The target is thioredoxin from an unclassified member of the Methanosarcinaceae.

Target sequence: MSLELIDFSATWCGPCRMQKPILDELEKKYADKVNFRVVDIDELPDMARAFNIHAVPTLVVLVDGKEVSRFVGVSSKEKLETEIGKYL

Starting binder sequence: SPYLDEIAELLDEILEKLEELERKKGKNPRMARLIRFFMQNYAWMKEMREIFRERLENGVPEDEPYEGLTMKGLIKEMKEFLEHIEKLIAQ

Backbone model:
Amino acid sequence: MSLELIDFSATWCGPCRMQKPILDELEKKYADKVNFRVVDIDELPDMARAFNIHAVPTLVVLVDGKEVSRFVGVSSKEKLETEIGKYL
Amino acid sequence: SPYLDEIAELLDEILEKLEELERKKGKNPRMARLIRFFMQNYAWMKEMREIFRERLENGVPEDEPYEGLTMKGLIKEMKEFLEHIEKLIAQ
């Protein structure tokens, strides 16, 4: 079973910068169990389109390559930990 | 609050530059999509100013963060965003 968290982001996005320290903490804690990835919507626009990304930040949780949930806007560490924990 | 005043000035500048970007380059579909993301970022900045204004009215200290963001931090983010828009206009 693979568990991935994709952060759809942009360099100009203020709320994305608020989200980053939360994701850094989660990555320190769960790197052995969760694959964390950042996708810049300016650099990879086709991927953002494929996931129907209409706002940044948007966090997408994938299990075995399939989306199981997403979070639009800045999301708390507690909310993200609760979701990730369902699949650990 | 001088921070609230500076944020208001930056909001006006950002909106003006977003409107200029749209006028000059908004017919390009990729730019039009990007401008829609920029308008959402602008809307978030407006919301943050209102949150900080209400907090000050309720006696919260001026430098107290809201969810990790200070008014000084917001100003920094807004200046960087404005600079980014200006570069796109100039291209």
């Amino acid at each position: 079973m693979s568990l991935e968290l994709i952060d759809f982001s942009a360099t100009w996005c203020g709320p994305c910068r608020m989200q980053k320290p939360i994701l850094d903490e989660l990555e320190k804690k769960y790197a052995d169990k969760v694959n964390f990835r950042v996708v810049d919507i300016d650099e990879l626009p086709d991927m953002a389109r494929a996931f129907n990304i209409h706002a940044v930040p948007t966090l997408v949780v994938l299990v075995d390559g399939k989306e199981v949930s997403r979070f639009v806007g800045v999301s708390s560490k507690e909310k993200l930990e609760t979701e990730i924990g369902k699949y650990l | 609050s001088p921070y609230l005043d500076e944020i208001a000035e930056l909001l006006d500048e950002i909106l003006e530059k977003l409107e200029e970007l749209e006028r000059k380059k908004g017919k390009n579909p990729r730019m039009a999509r990007l401008i829609r993301f920029f308008m959402q970022n602008y809307a978030w900045m407006k919301e943050m100013r209102e949150i900080f204004r209400e907090r000050l009215e309720n006696g919260v200290p001026e430098d107290e963060p809201y969810e990790g963001l200070t008014m000084k931090g917001l100003i920094k983010e807004m200046k960087e965003f404005l600079e980014h828009i200006e570069k796109l206009i100039a291209q």

Nothing here was measured in a laboratory: all structures and binding effects are computed predictions.

Does F37M, in the binder's second helix, undermine what the starting design does against the target, where F37 touches W12, I41, I53, H54, A55 and V56?

No, it builds on it, with a large predicted gain, and becomes the baseline for the next step. M37 keeps I41, I53, H54 and A55 but lets go of W12 and V56. Elsewhere, the binder's Q40 loses its contacts with H54 and A55, and its R30 comes near the target's like-charged R49. These changes do not explain the gain, though a flexible methionine may fit between the target's loops more easily than a rigid ring.

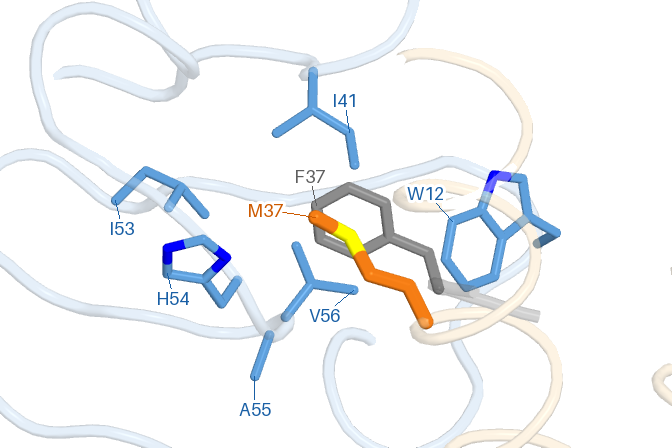
F37M beside the target's W12, I41, I53, H54, A55 and V56, with the old side chain gray, the new one orange and target residues blue. The close-ups each come from a single predicted structure, whose polar contacts are dashed; some don't hold up in repeat predictions, and the text doesn't count them.

Can I order F81H without worrying about losing binding, given that F81 in the binder's third helix rests against the target's W12?

No, binding likely drops, and F81 stays. H81 still meets W12, but its ring is smaller and more polar, which probably makes it a poorer partner for the broad face of a tryptophan.

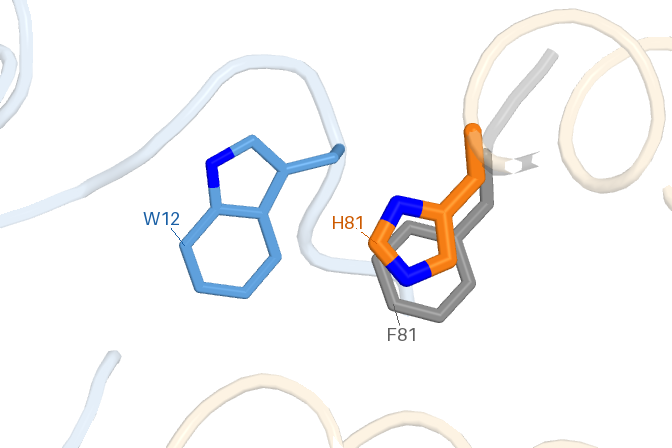
F81H next to the target's W12.

Does binding rise after F81A, which replaces that same neighbor of the target's W12 with alanine?

No, it is predicted to fall sharply, and the replacement is discarded. No reliable bound arrangement emerges, so its contacts cannot be described. A lone methyl group presumably leaves empty much of the space that the ring filled.

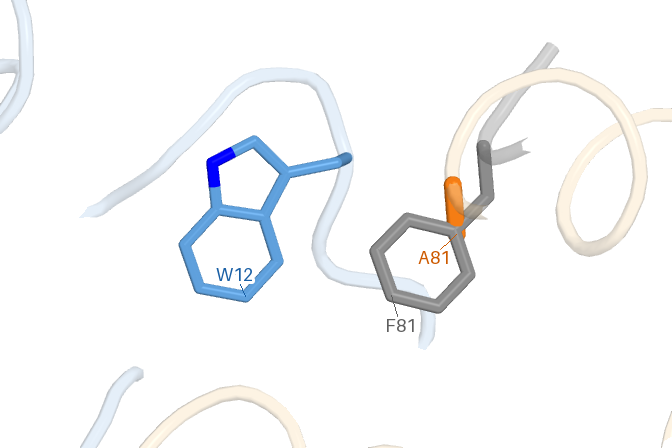
F81A with the target's W12.

Does A43E, at a second-helix position with no consistent target contact, improve recognition of the target?

No, predicted recognition is essentially unaffected, and the baseline keeps A43. The glutamate finds no lasting partner either, so its charge apparently lies too far from the target to matter.

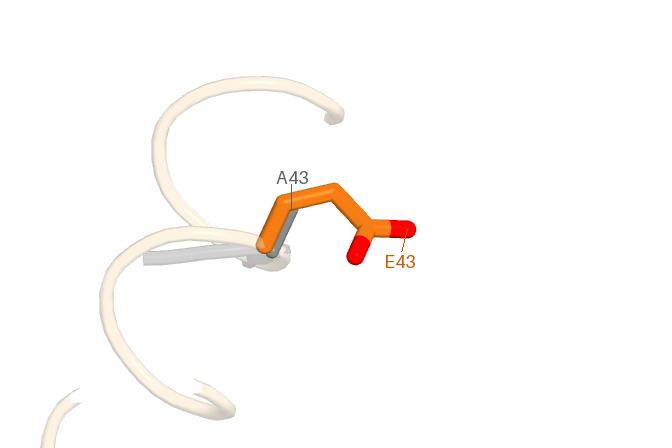
A43E, with no target residue near enough to be drawn.

What's W44F likely to do to binding, when W44 in the binder's second helix lies against the target's G14, P15 and M18?

Likely diminish it greatly, so W44 remains. F44 reaches the same residues, yet touching them is evidently not enough. Tryptophan's larger double ring probably covers this mostly nonpolar stretch of target helix more fully.

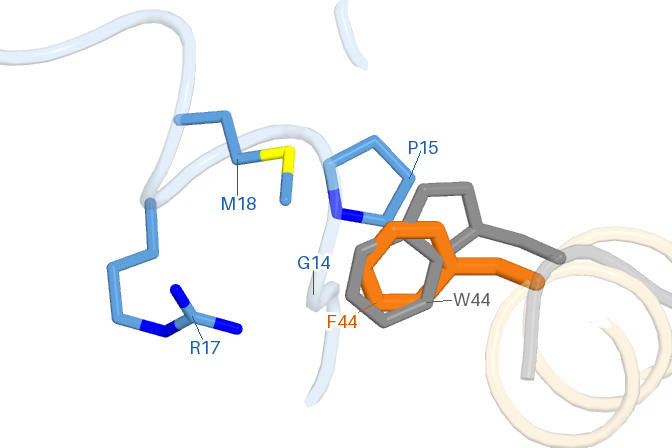
W44F near the target's G14, P15, R17 and M18.

Does N41Y undermine the baseline, whose second-helix N41 touches the target's W12 and hydrogen-bonds to the backbone of W12 and G14?

Yes, the predicted loss is large, and N41 is kept. Y41 touches W12 and P15 and retains the bond to G14, but the bond to W12 is gone. The binder's L34 now meets W12, while W44 loses G14 and E67 loses M18. A compact amide seems well matched to this exposed backbone, whereas a bulky ring probably pushes its neighbors out of place.

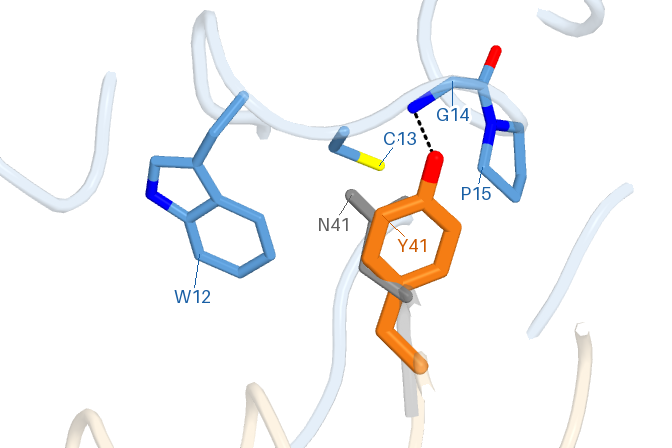
N41Y beside the target's W12, C13, G14 and P15.

Can I order E80T without worrying about losing binding, now that this third-helix glutamate, paired with the target's R17 in the starting design, has no stable contact in the baseline?

Yes, binding should hold steady, though without a gain the replacement is not adopted. T80 only grazes the target's T11 and W12. Trading an unengaged charge for such a faint contact apparently changes little.

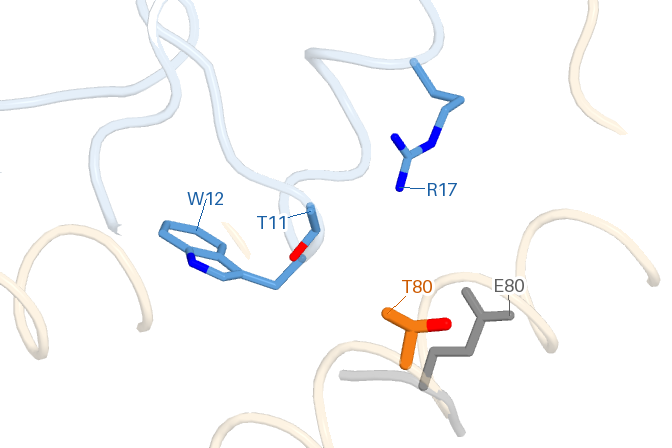
E80T with the target's T11, W12 and R17.

Does binding rise after R33Y, which replaces a second-helix arginine that hydrogen-bonds to the backbone of the target's I53?

No, it stays flat in the prediction, and R33 remains. Y33 bonds to the same backbone, suggesting that either side chain can do this job. The binder's R30 also gains a hydrogen bond to the I41 backbone and a salt bridge with D42, and Q40 regains its bond to the H54 backbone. Why these additions bring no benefit is unclear.

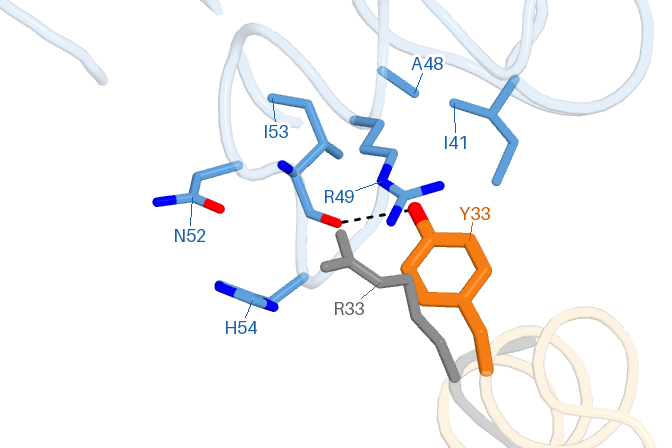
R33Y among the target's I41, A48, R49, N52, I53 and H54.

Does F38L improve recognition of the target, whose W12 is in contact with F38 on the binder's second helix?

Yes, predicted recognition improves, and L38 joins M37 in the baseline. Leucine preserves the contact with W12, while at the target's M18 the binder's M48 makes contact and E67 withdraws. A smaller hydrophobic side chain here may let the helix settle more comfortably against the target.

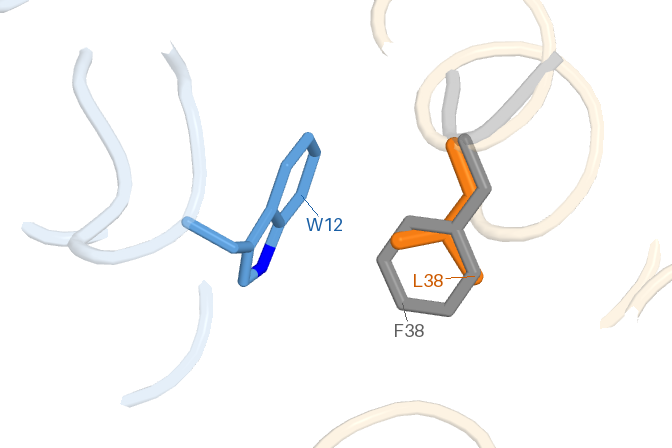
F38L next to the target's W12.

What's E77Q likely to do to binding, given that E77 in the binder's third helix lies along the target's R17 and forms a salt bridge with it?

Likely enhance it, and Q77 is carried forward. Glutamine has nearly the same shape and still lies along R17, while the binder's E80 takes over the salt bridge. The arginine thus keeps an acidic partner, and removing one of two nearby negative charges may ease repulsion within the helix.

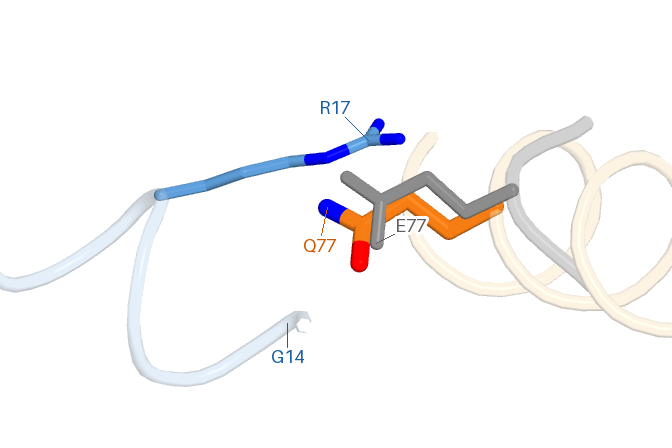
E77Q near the target's G14 and R17.

Does F81L undermine the updated baseline, in which the third helix still presents F81 to the target's W12?

Yes, it undermines it severely in the prediction and is set aside. L81 still touches W12, and the binder's E67 replaces M48 against the target's M18. Leucine suited position 38, but here being hydrophobic seems insufficient. Together with the histidine and alanine results, this points to a need for a flat, nonpolar ring.

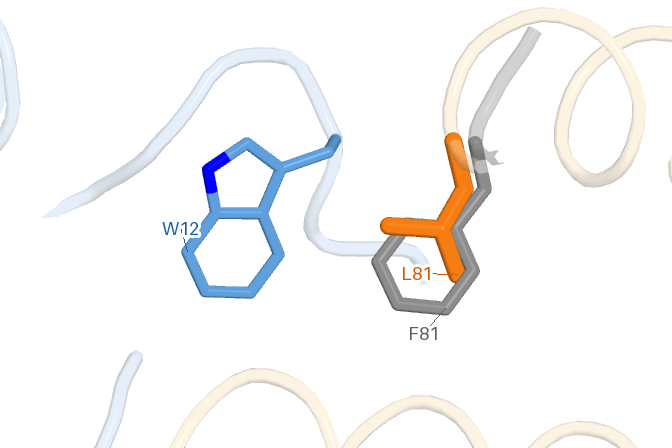
F81L beside the target's W12.

Can I order F81Y, which adds a hydroxyl to the ring facing the target's W12, without worrying about losing binding?

No, binding likely drops, although less than with leucine, and F81 stays. Y81 maintains the contact with W12, and the hydroxyl may be awkward to fit or costly to shield from water. Both polar rings fare better than the nonaromatic replacements, but neither matches phenylalanine.

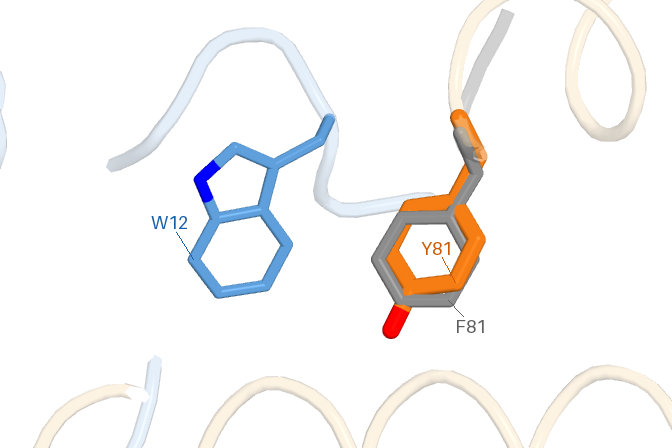
F81Y with the target's W12.

Does binding rise after E80D, now that E80 on the binder's third helix forms the salt bridge with the target's R17?

No, predicted binding stays about level, and E80 is retained. Aspartate has the same charge but a shorter reach, and it makes no lasting target contact. The bridge therefore seems to contribute little, as is common for ion pairs exposed to water.

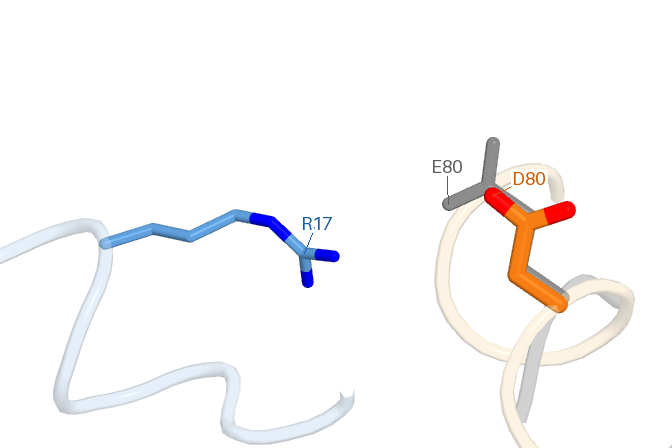
E80D near the target's R17.

Does L69F, in a binder loop where L69 rests against the target's M18, improve recognition?

No, recognition is predicted to be much the same, so L69 stays. F69 spreads across G14, R17 and M18, and the binder's E67 also reaches M18. However, Q77 and E80 both lose hold of R17, so the new contacts may merely offset the old ones.

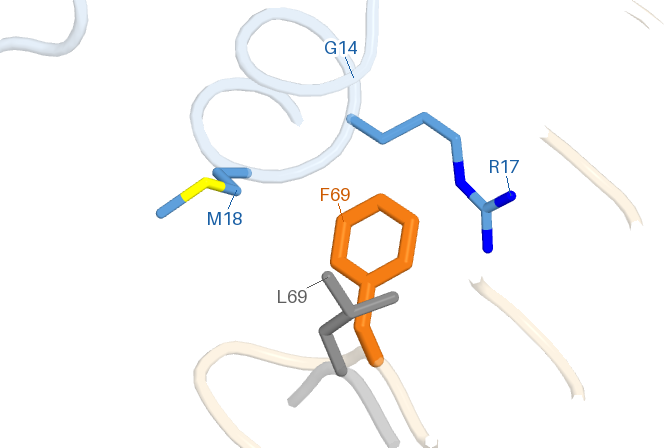
L69F beside the target's G14, R17 and M18.

What's Y66Q likely to do to binding, when Y66 in that binder loop only brushes the target's M18?

Likely nothing, and the baseline keeps Y66. Q66 has no consistent target contact, and E67 takes the place of M48 against M18. The tyrosine was probably too peripheral for its ring to be missed.

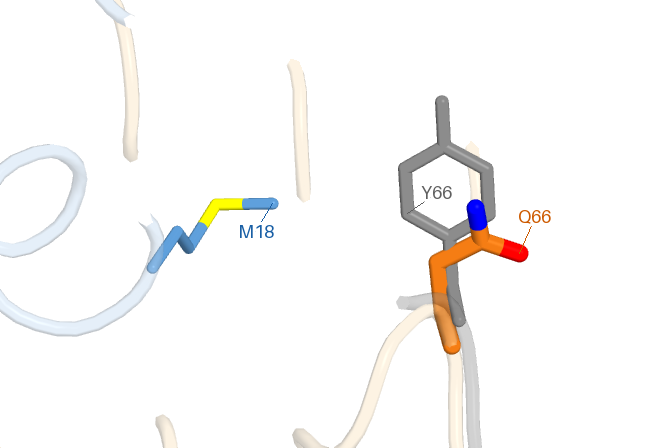
Y66Q near the target's M18.

Does I14L undermine the baseline, given that I14 sits in the binder's first helix with no regular target contact?

No, it keeps pace in the prediction, and is not carried forward. L14 also stays clear of the target, and swapping similar hydrophobic side chains away from the interface probably disturbs little.

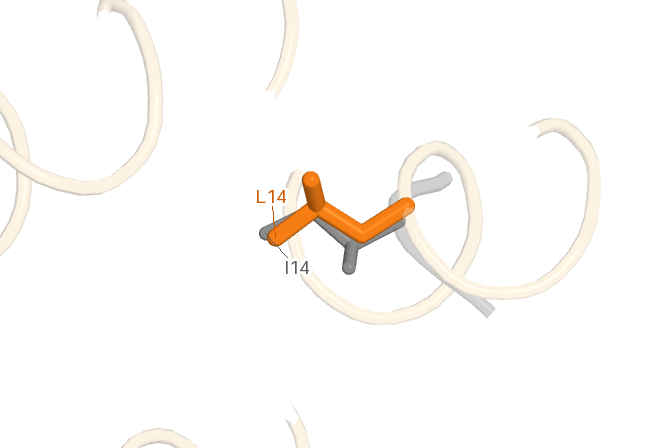
I14L, with no target residue close enough to appear.

Which design comes out best overall?

It is the one combining F37M, F38L and E77Q. It is predicted to bind far better than the starting design, and its interface is modelled with confidence.

Final binder sequence: SPYLDEIAELLDEILEKLEELERKKGKNPRMARLIRMLMQNYAWMKEMREIFRERLENGVPEDEPYEGLTMKGLIKQMKEFLEHIEKLIAQ

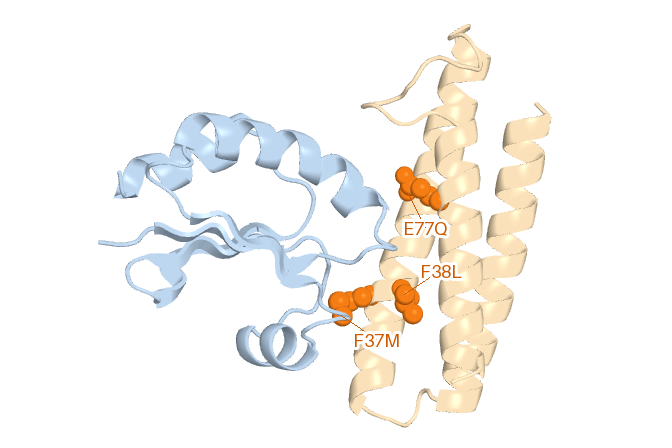
The whole final complex, with the target pale blue, the binder pale orange and the side chains that differ from the start as orange spheres.

What does this target want from a binder?

The predictions favor close, mostly nonpolar packing around the target's W12, supplied by the binder's L38, N41, F81 and H84. Position 81 does best with phenylalanine, while position 38 prefers leucine to phenylalanine. Position 41 favors a compact asparagine that bonds to the backbone of W12 and G14. Position 44 favors a full tryptophan over the target's G14, P15 and M18, with the binder's M48 and L69 also meeting M18.

Against the target's I41, H54 and A55, the predictions favor a flexible methionine at binder position 37, flanked by backbone hydrogen bonds from R33 to I53 and from Q40 to H54. Beside the target's R17, neutral glutamine at position 77 does better than glutamate, and the salt bridge from E80 appears optional.

The replacements to avoid, by these predictions, are a nonaromatic side chain or polar ring at 81, a smaller ring at 44 and a bulky ring at 41. Those tried at binder positions 14, 33, 43, 66, 69 and 80 make little difference, even when they add contacts, so fit at the central positions appears to matter more than extra reach around the edge.